# Designing a minibinder for a 2-oxoglutarate dehydrogenase E1 component domain

The target is the 2-oxoglutarate dehydrogenase E1 component/KDG C-terminal domain-containing protein from Bilateria.

Target sequence: MFQRIIPDSSVASQSPQNVKKVIFCSGKVYYDLKKAREDRKLENDITITRVEQISPFPYDLIKSECAKYPNAQLSWAQEEHKNQGPWFYVQPRFETALTGSRDVVYVGRPTAASPATGSKAQHLKELSHLLDDAMAL

Starting minibinder sequence: SEEELEELIEREMRKISRPLSKFELALEEAVENGEEDAEEFFNRYFIKFLDYLQENLDKEVFPEVFRYFQRHFDDLYQYFFEN

Folding the sequences together gives this model.
């Protein structure tokens, strides 16, 4: 069956009041986030929820998912630069779903100075920084 | 300049996103509750939204912004009403 969101299935989801951060994401960045969480031994502290259907935004499911983790910081992680990915689409919709009661923190690459001509080293540095920010408690 | 146009488009899109999200939530609720007038509600809002774009966007940005939102509303309609 098609799922509009895919909730986290890690051990952290079994004790939702203890979860410190919920990361929402879409697409392939999920696999980088999952690996970073595993490598850093944060499966008890961080959940990752995949948003499979960004449009129409799944207001009902987002409300339920956020309510499940009342003590967690909420964040949106993406590979795209801030203004080139879904952030400006999802941010106001998160705000509406949550009635402005909880902020969602952006995690992602900075505005590109020259992403198309960037070096392999700069790309790897930006990805590492994104993962560090995502996993920070 | 091309840079200035892109910044203007982005700014206009951001202004529109908050009221649009409120409509989207209200539409989702109307459909979930089985409200008989949900499709009429969608159509009325869509017309008002197009009027807003026509009246408030610079002519330079209007075609690109209009096409974006027209596709967005088409997608919403197909999702909620074409089963």
């Amino acid at each position: 069956m098609f799922q509009r969101i895919i909730p986290d299935s890690s051990v952290a989801s079994q004790s939702p009041q203890n979860v410190k951060k919920v990361i929402f994401c879409s697409g392939k960045v999920y696999y980088d986030l999952k690996k970073a969480r595993e490598d850093r031994k944060l499966e008890n502290d961080i959940t990752i929820t995949r948003v499979e259907q960004i449009s129409p935004f799944p207001y009902d499911l987002i409300k339920s998912e956020c309510a499940k983790y009342p003590n967690a910081q909420l964040s949106w992680a993406q590979e795209e630069h801030k203004n080139q990915g879904p952030w400006f689409y999802v941010q106001p919709r998160f705000e509406t779903a949550l009635t402005g009661s909880r902020d969602v923190v952006y995690v992602g690459r900075p505005t590109a100075a020259s992403p198309a001509t960037g070096s392999k080293a700069q790309h790897l540095k930006e990805l590492s920084h994104l993962l560090d920010d995502a996993m920070a408690l | 300049s091309e840079e200035e146009l892109e910044e203007l488009i982005e700014r206009e899109m951001r202004k529109i996103s908050r009221p649009l999200s409120k409509f989207e939530l209200a539409l989702e609720e109307a459909v979930e509750n089985g409200e008989e007038d949900a499709e009429e509600f969608f159509n009325r809002y869509f017309i008002k939204f197009l009027d807003y774009l026509q009246e408030n966007l610079d002519k330079e940005v209007f075609p690109e912004v209009f096409r974006y939102f027209q596709r967005h509303f088409d997608d919403l309609y197909q999702y909620f009403f074409e089963n």

All structures and outcomes here are computed predictions, and none has been tested by experiment.

## Binder helices 1 and 3

Design 1 makes the mutation Y79Q in the starting binder, our first reference. Tyr79, on helix 3, rests against the target's Pro56. The change is predicted to weaken binding greatly, and no reliable bound arrangement emerges. Aromatic rings stack well on proline, and a flexible, polar glutamine probably cannot supply the same flat surface.

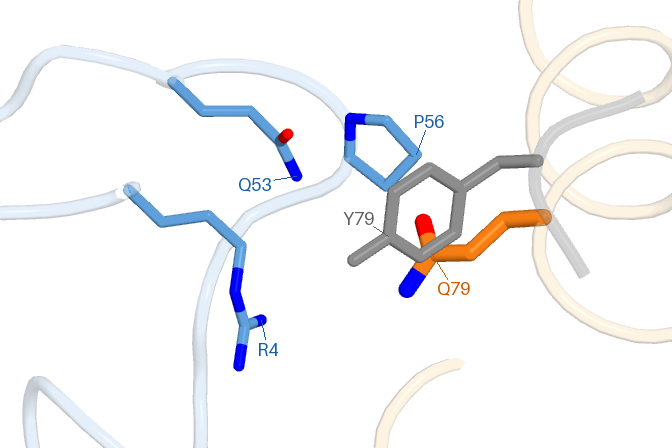
Y79Q near the target's Arg4, Gln53 and Pro56, with the old side chain in gray, the new one in orange and target residues in blue. Here and below, any dashes link polar atoms that lie close in one sampled model; a bond that most other predictions lack is treated as absent in the text.

Design 2 combines E6A + S21L + L25M + H72Q. On helix 1, Glu6 has no lasting contact, while Ser21 hydrogen-bonds to the target's Tyr59 and Thr96 and lies against its Arg93. Leu25 touches the same Tyr59 and Thr96, and His72 on helix 3 meets the target's Tyr89. The set is predicted to strengthen binding, and it becomes the reference.

The binder settles into a new position. Leu21 covers the target's Pro92 and Arg93, Gln72 keeps the Tyr89 contact, and Met25 has no consistent partner. The binder's Glu24 and Glu28 leave Tyr59, while its Leu5, Ala6 and Ile9 reach the target loop bearing Thr111 and Ala113. New nonpolar contact may outweigh the lost hydrogen bonds, although no single mutation can be credited.

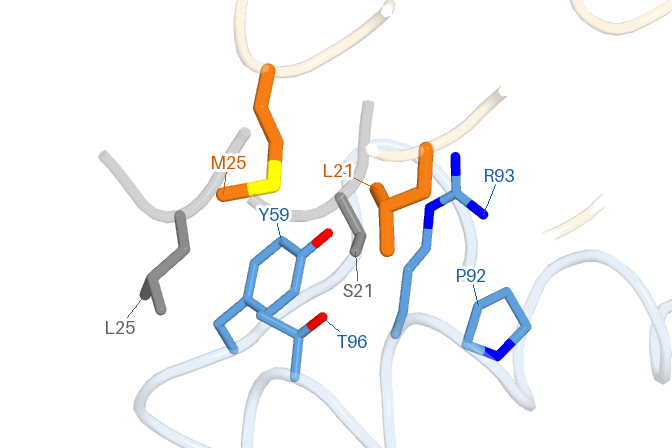
S21L and L25M beside the target's Tyr59, Pro92, Arg93 and Thr96.

Design 3 tries A6N + M13A + R18K + E64Q. Ala6 sits against the target's Thr111 and Ala113, and Met13 against its Asn83 and Phe88. Arg18 forms a salt bridge with the target's Glu95 and hydrogen-bonds to Thr96 and the Pro92 backbone, while Glu64 only grazes the target's Ala113 and Pro115. Together these mutations are predicted to weaken binding sharply, leaving no dependable model of the complex. Alanine lacks methionine's reach, and lysine keeps arginine's charge without its spread of hydrogen-bond donors. Either loss could contribute.

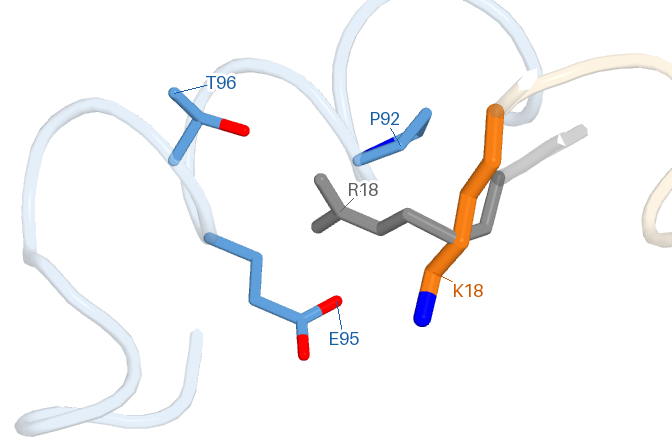
R18K with the target's Pro92, Glu95 and Thr96.

Design 4 introduces L5A + E10S + S17T + E64I. Leu5 touches the target's Ala113, and Ser17 its Pro92. Glu10 pairs with the target's Lys82, hydrogen-bonds to Thr111 and lies against Phe88, while Glu64 remains peripheral. The combination is predicted to weaken binding substantially, and the binder's placement becomes uncertain. Removing the charge that faces Lys82 is one plausible cause. Threonine and isoleucine also branch close to the backbone, which tends to disfavor a helix.

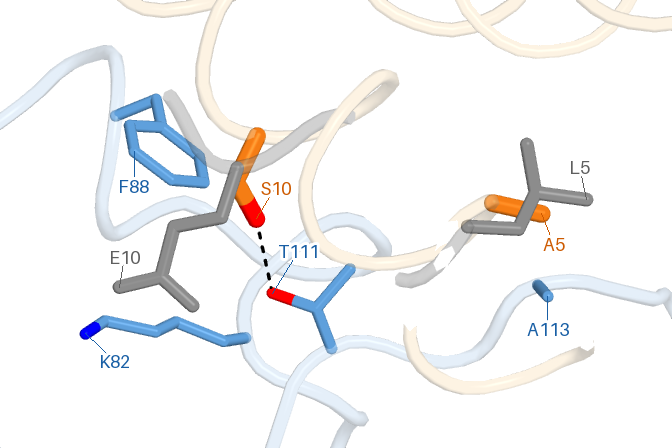
E10S and L5A near the target's Lys82, Phe88, Thr111 and Ala113.

## Around the target's Lys82, Phe88 and Pro92

Design 5 changes only E10D, at the glutamate that contacts the target's Lys82, Phe88 and Thr111. This mutation is predicted to strengthen binding and is carried forward into the reference. Asp10 keeps both the Lys82 salt bridge and the Thr111 hydrogen bond, though it no longer lies against Lys82 or Phe88, and the binder's Leu5 eases away from Ala113. Aspartate is shorter by one methylene group, so it may hold the same polar partners at a smaller cost in flexibility.

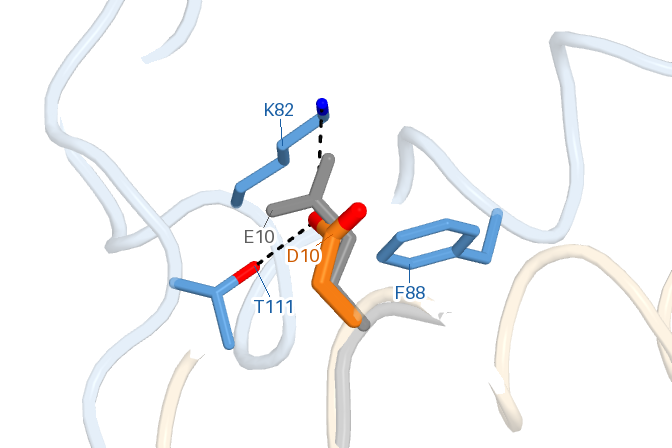
E10D among the target's Lys82, Phe88 and Thr111.

Design 6 tests M13I, where methionine lies across the target's Asn83 and Phe88. The swap is predicted to weaken binding severely, and no convincing complex forms. Both side chains are nonpolar and similar in volume, so shape is the likely issue. Methionine is long and unbranched and can bend along an aromatic ring, whereas isoleucine holds its bulk near the helix.

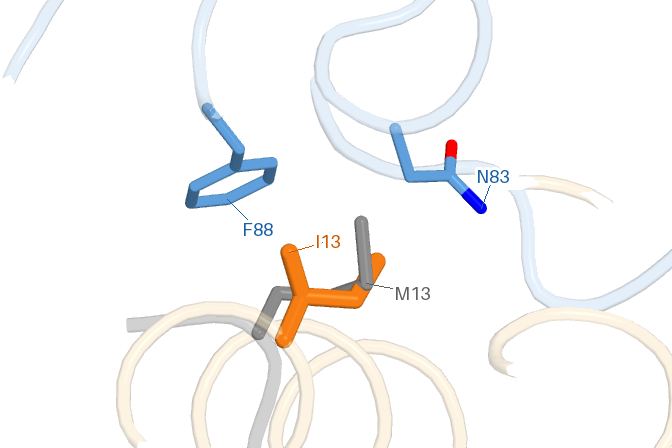
M13I next to the target's Asn83 and Phe88.

Design 7 pairs L5N + R14K. Leu5 now only brushes the target's Ala113, while Arg14 rests on its Phe88. The pair is predicted to strengthen binding, and the reference takes on both mutations. Asn5 and Lys14 make only glancing contact with those same partners, and the binder's Asp10 now lies closely against Lys82. That closer fit may help, but the contacts do not clearly explain the gain or show which mutation supplies it.

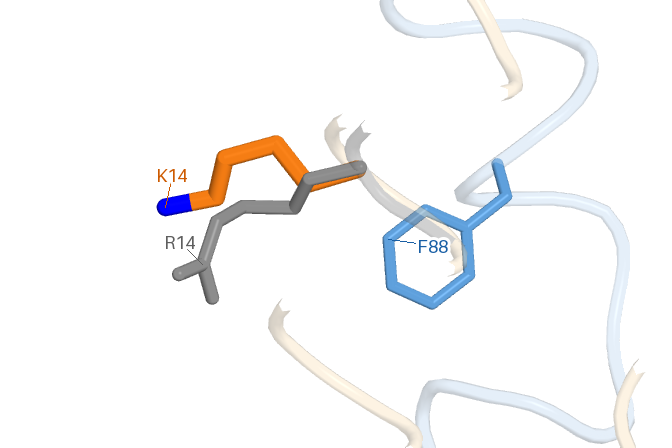
R14K beside the target's Phe88.

In design 8, S17G removes the small side chain that touches the target's Pro92. Binding is predicted to weaken, so serine stays. Gly17 only skims the target's Phe88 and Pro92, and the binder's Asp10 loses its close packing against Lys82. Glycine probably leaves a gap and makes the middle of helix 1 more flexible.

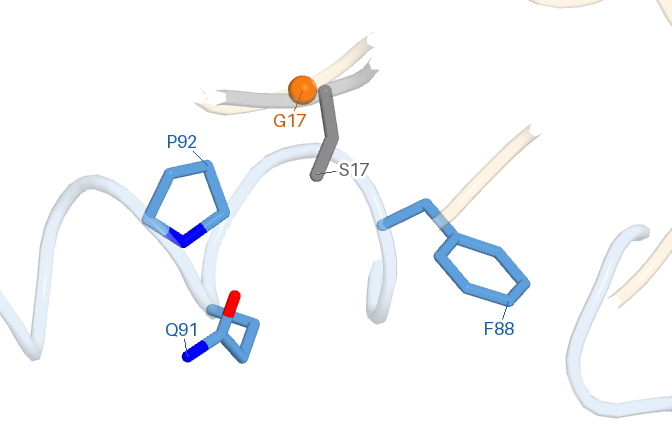
S17G facing the target's Phe88, Gln91 and Pro92.

## The length of helix 1 and the binder's Tyr68

Design 9 carries E2L + D10E + M13I + E24R. Glu2 hydrogen-bonds to the target's Ser114, Asp10 engages its Lys82 and Thr111, Met13 covers its Asn83 and Phe88, and Glu24 forms a salt bridge with its Arg93. These changes are predicted to weaken binding greatly, with no trustworthy placement of the binder. M13I could account for this, given design 6. In addition, leucine cannot make a side-chain hydrogen bond, and Arg24 would bring a positive charge toward the target's Arg93.

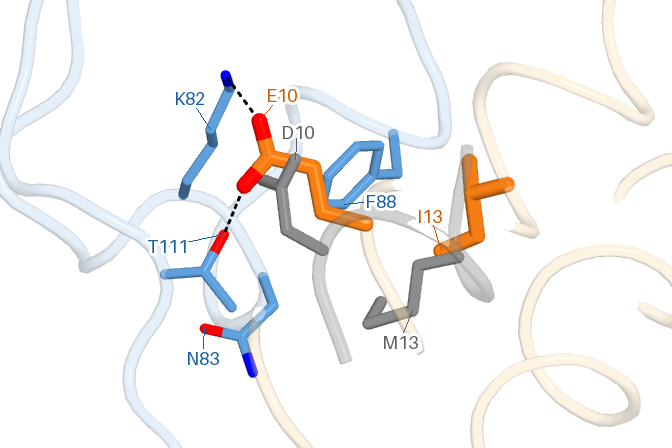
D10E and M13I with the target's Lys82, Asn83, Phe88 and Thr111.

Design 10 joins M13G + Y68I. Both original residues press on the target's Asn83 and Phe88, and Tyr68, from helix 3, also hydrogen-bonds to the backbone of its Gly85, Phe88 and Tyr89. A large weakening of binding is predicted. Gly13 hardly reaches Phe88, and Ile68 still touches Asn83 and Phe88 but has no hydroxyl to bond with the backbone. The result suggests that nonpolar contact from position 68 is not enough to hold this patch, although the two losses cannot be separated.

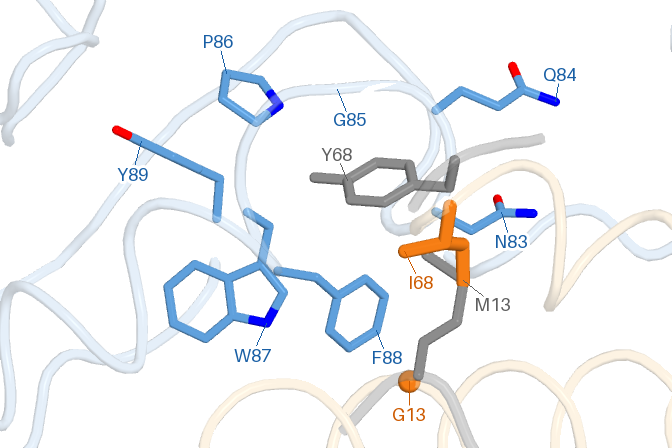
Y68I and M13G along the target's stretch from Asn83 to Tyr89.

Design 11 makes the single mutation A6R, replacing an alanine that touches the target's Thr111. It is predicted to weaken binding and is not kept. Arg6 actually reaches more of the target loop, spanning Thr111, Ala112 and Ala113, but forms no salt bridge or hydrogen bond. Confining a long, charged side chain without a polar partner may cost more than the added contact repays.

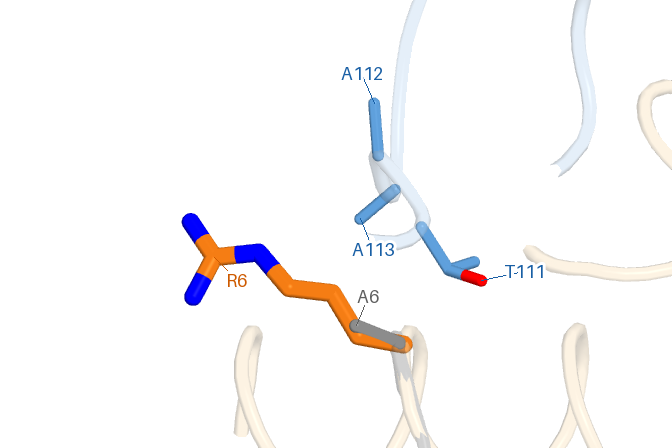
A6R against the target's Thr111, Ala112 and Ala113.

Design 12 consists of S17A + L21R + Y68G + Q72E. Ser17 touches the target's Pro92, and Leu21 its Pro92 and Arg93. Tyr68 bonds to the target backbone around Phe88, and Gln72 rests on the target's Tyr89. The set is predicted to weaken binding markedly.

The binder shifts, and its Arg18 loses the hydrogen bonds to Pro92 and Thr96. Ala17 touches Phe88 and Pro92, and Arg21 and Glu72 keep their predecessors' partners, but Gly68 makes only faint contact with Asn83. Loss of the tyrosine is a likely contributor, as is the positive charge placed beside the target's Arg93.

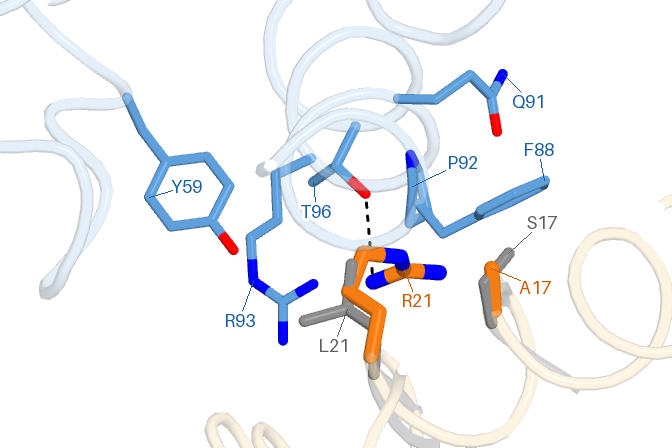
L21R and S17A near the target's Tyr59, Phe88, Pro92, Arg93 and Thr96.

## The target's Pro92 and Arg93 and neighboring sites

Design 13 examines L21F alone, at the leucine lying over the target's Pro92 and Arg93. This mutation is predicted to weaken binding greatly. Phe21 keeps both partners and adds the target's Tyr59 and Thr96, but other contacts disappear: the binder's Ala6 leaves Thr111, its Ser17 leaves Pro92 and its Gln72 leaves Tyr89. The larger, rigid ring may act as a wedge, gaining local contact while loosening the fit elsewhere.

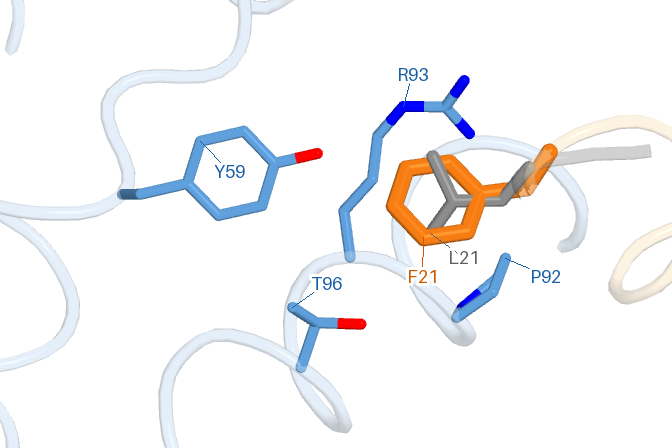
L21F among the target's Tyr59, Pro92, Arg93 and Thr96.

Design 14 brings together N5F + I9Y + K14V + L21S. Asn5 and Lys14 lightly touch the target's Ala113 and Phe88, respectively. Ile9 fits against its Asn83, Thr111 and Ala113, and Leu21 against its Pro92 and Arg93. Binding is predicted to weaken steeply, and the model finds no well-defined complex. Tyrosine may crowd the space that Ile9 fills. Serine, although present at position 21 in the starting binder, would give up leucine's nonpolar surface.

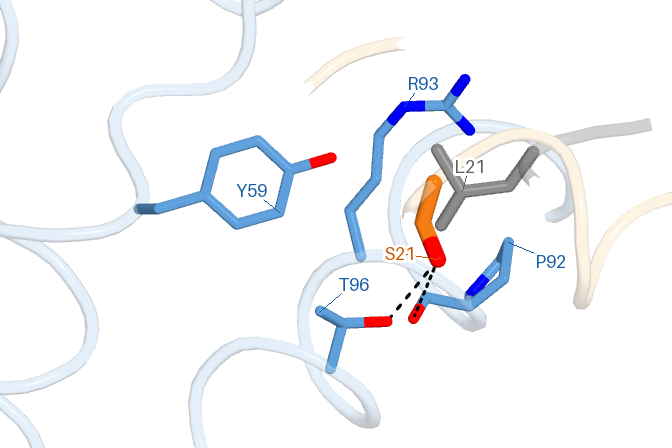
L21S with the target's Tyr59, Pro92, Arg93 and Thr96.

Design 15 applies E24W to the glutamate that pairs with the target's Arg93. The mutation is predicted to weaken binding drastically, and the bound position is no longer clear. Tryptophan can stack against arginine, but here that possibility apparently does not make up for a lost salt bridge and much greater bulk.

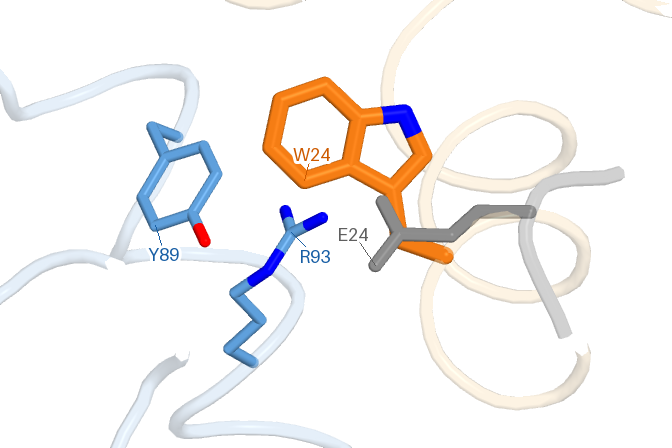
E24W near the target's Tyr89 and Arg93.

Design 16 uses E2D + N5Q + M13S + L21K. Glu2 bonds to the target's Ser114, and Asn5 grazes its Ala113. Met13 and Leu21 cover the target's Phe88 and Pro92 patches, respectively. The mutations are predicted to weaken binding greatly, and no credible bound structure results. The changes at positions 2 and 5 are chemically mild, so suspicion falls on the small, polar Ser13 and on Lys21, whose charge could repel the target's Arg93.

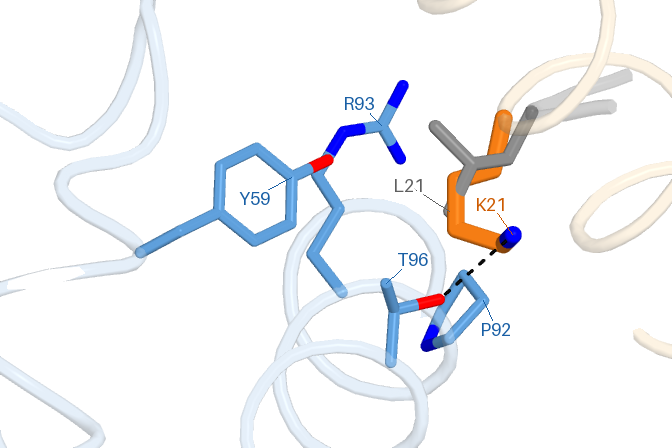
L21K beside the target's Tyr59, Pro92, Arg93 and Thr96.

Design 17 combines M13G + E24D + F42Y + E64Q. Met13 contacts the target's Asn83 and Phe88, and Glu24 its Arg93. Phe42, on helix 2, has no regular target contact, and Glu64 just reaches the target's Ala113 and Pro115. This set is predicted to weaken binding heavily, leaving the complex unresolved. Glycine strips away methionine's packing surface, and aspartate may be too short to reach Arg93, but neither effect is isolated.

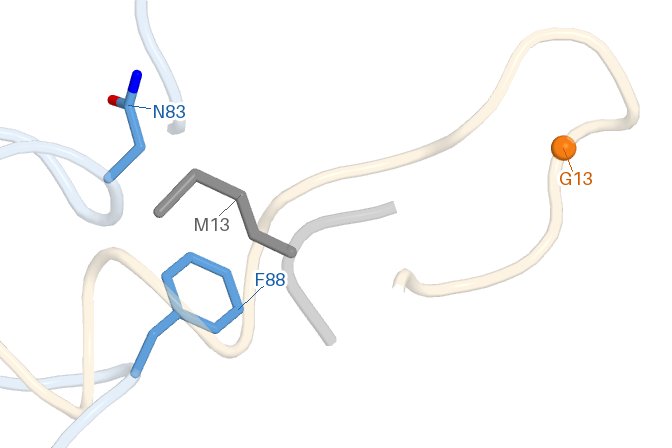
M13G near the target's Asn83 and Phe88, with the variant laid onto the reference's pose.

## The complete interface

The best binder overall is design 7, which differs from the start by L5N + E6A + E10D + R14K + S21L + L25M + H72Q. It is predicted to bind far more strongly than the starting design, and its interface is modelled with confidence.

Final minibinder sequence: SEEENAELIDREMKKISRPLLKFEMALEEAVENGEEDAEEFFNRYFIKFLDYLQENLDKEVFPEVFRYFQRQFDDLYQYFFEN

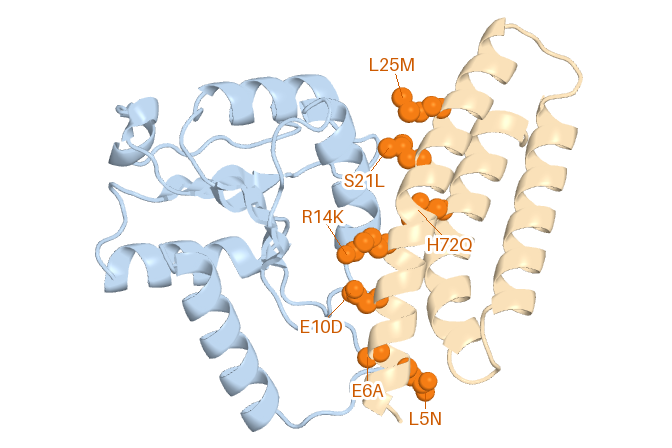
The whole final complex, with the target in pale blue, the binder in pale orange and side chains that differ from the start as orange spheres.

The predictions favor a binder that lays helix 1 from the target's Thr111 loop across to Arg93, with a partner for a positive charge in each region. A short acid, Asp10, suits the target's Lys82 and Thr111, and Glu24 suits its Arg93. Between them, the preferred side chains are the flexible, nonpolar Met13 on the target's Asn83 and Phe88, the small Ser17 on Pro92, and the medium-sized Leu21 over Pro92 and Arg93. Ala6 and Ile9 provide a compact surface against the Thr111 loop.

The modelled interface also uses the binder's Glu2 to bond with Ser114, its Arg18 to bond with Thr96 and the Pro92 backbone, and its Gln72 to touch Tyr89. Tyr68 offers both a ring for packing and a hydroxyl for the target backbone around Phe88. These positions and Ile9 are changed only in combinations, so their individual importance is less certain. Tyr79 is favored over glutamine in the starting binder, but is not among the final steady contacts.

The predictions argue against isoleucine at position 13, glycine at 17, arginine at 6 and large rings at 21 or 24, and more tentatively against positive charge facing the target's Arg93. They favor side chains that match the available space and charge over those that simply touch more of the target.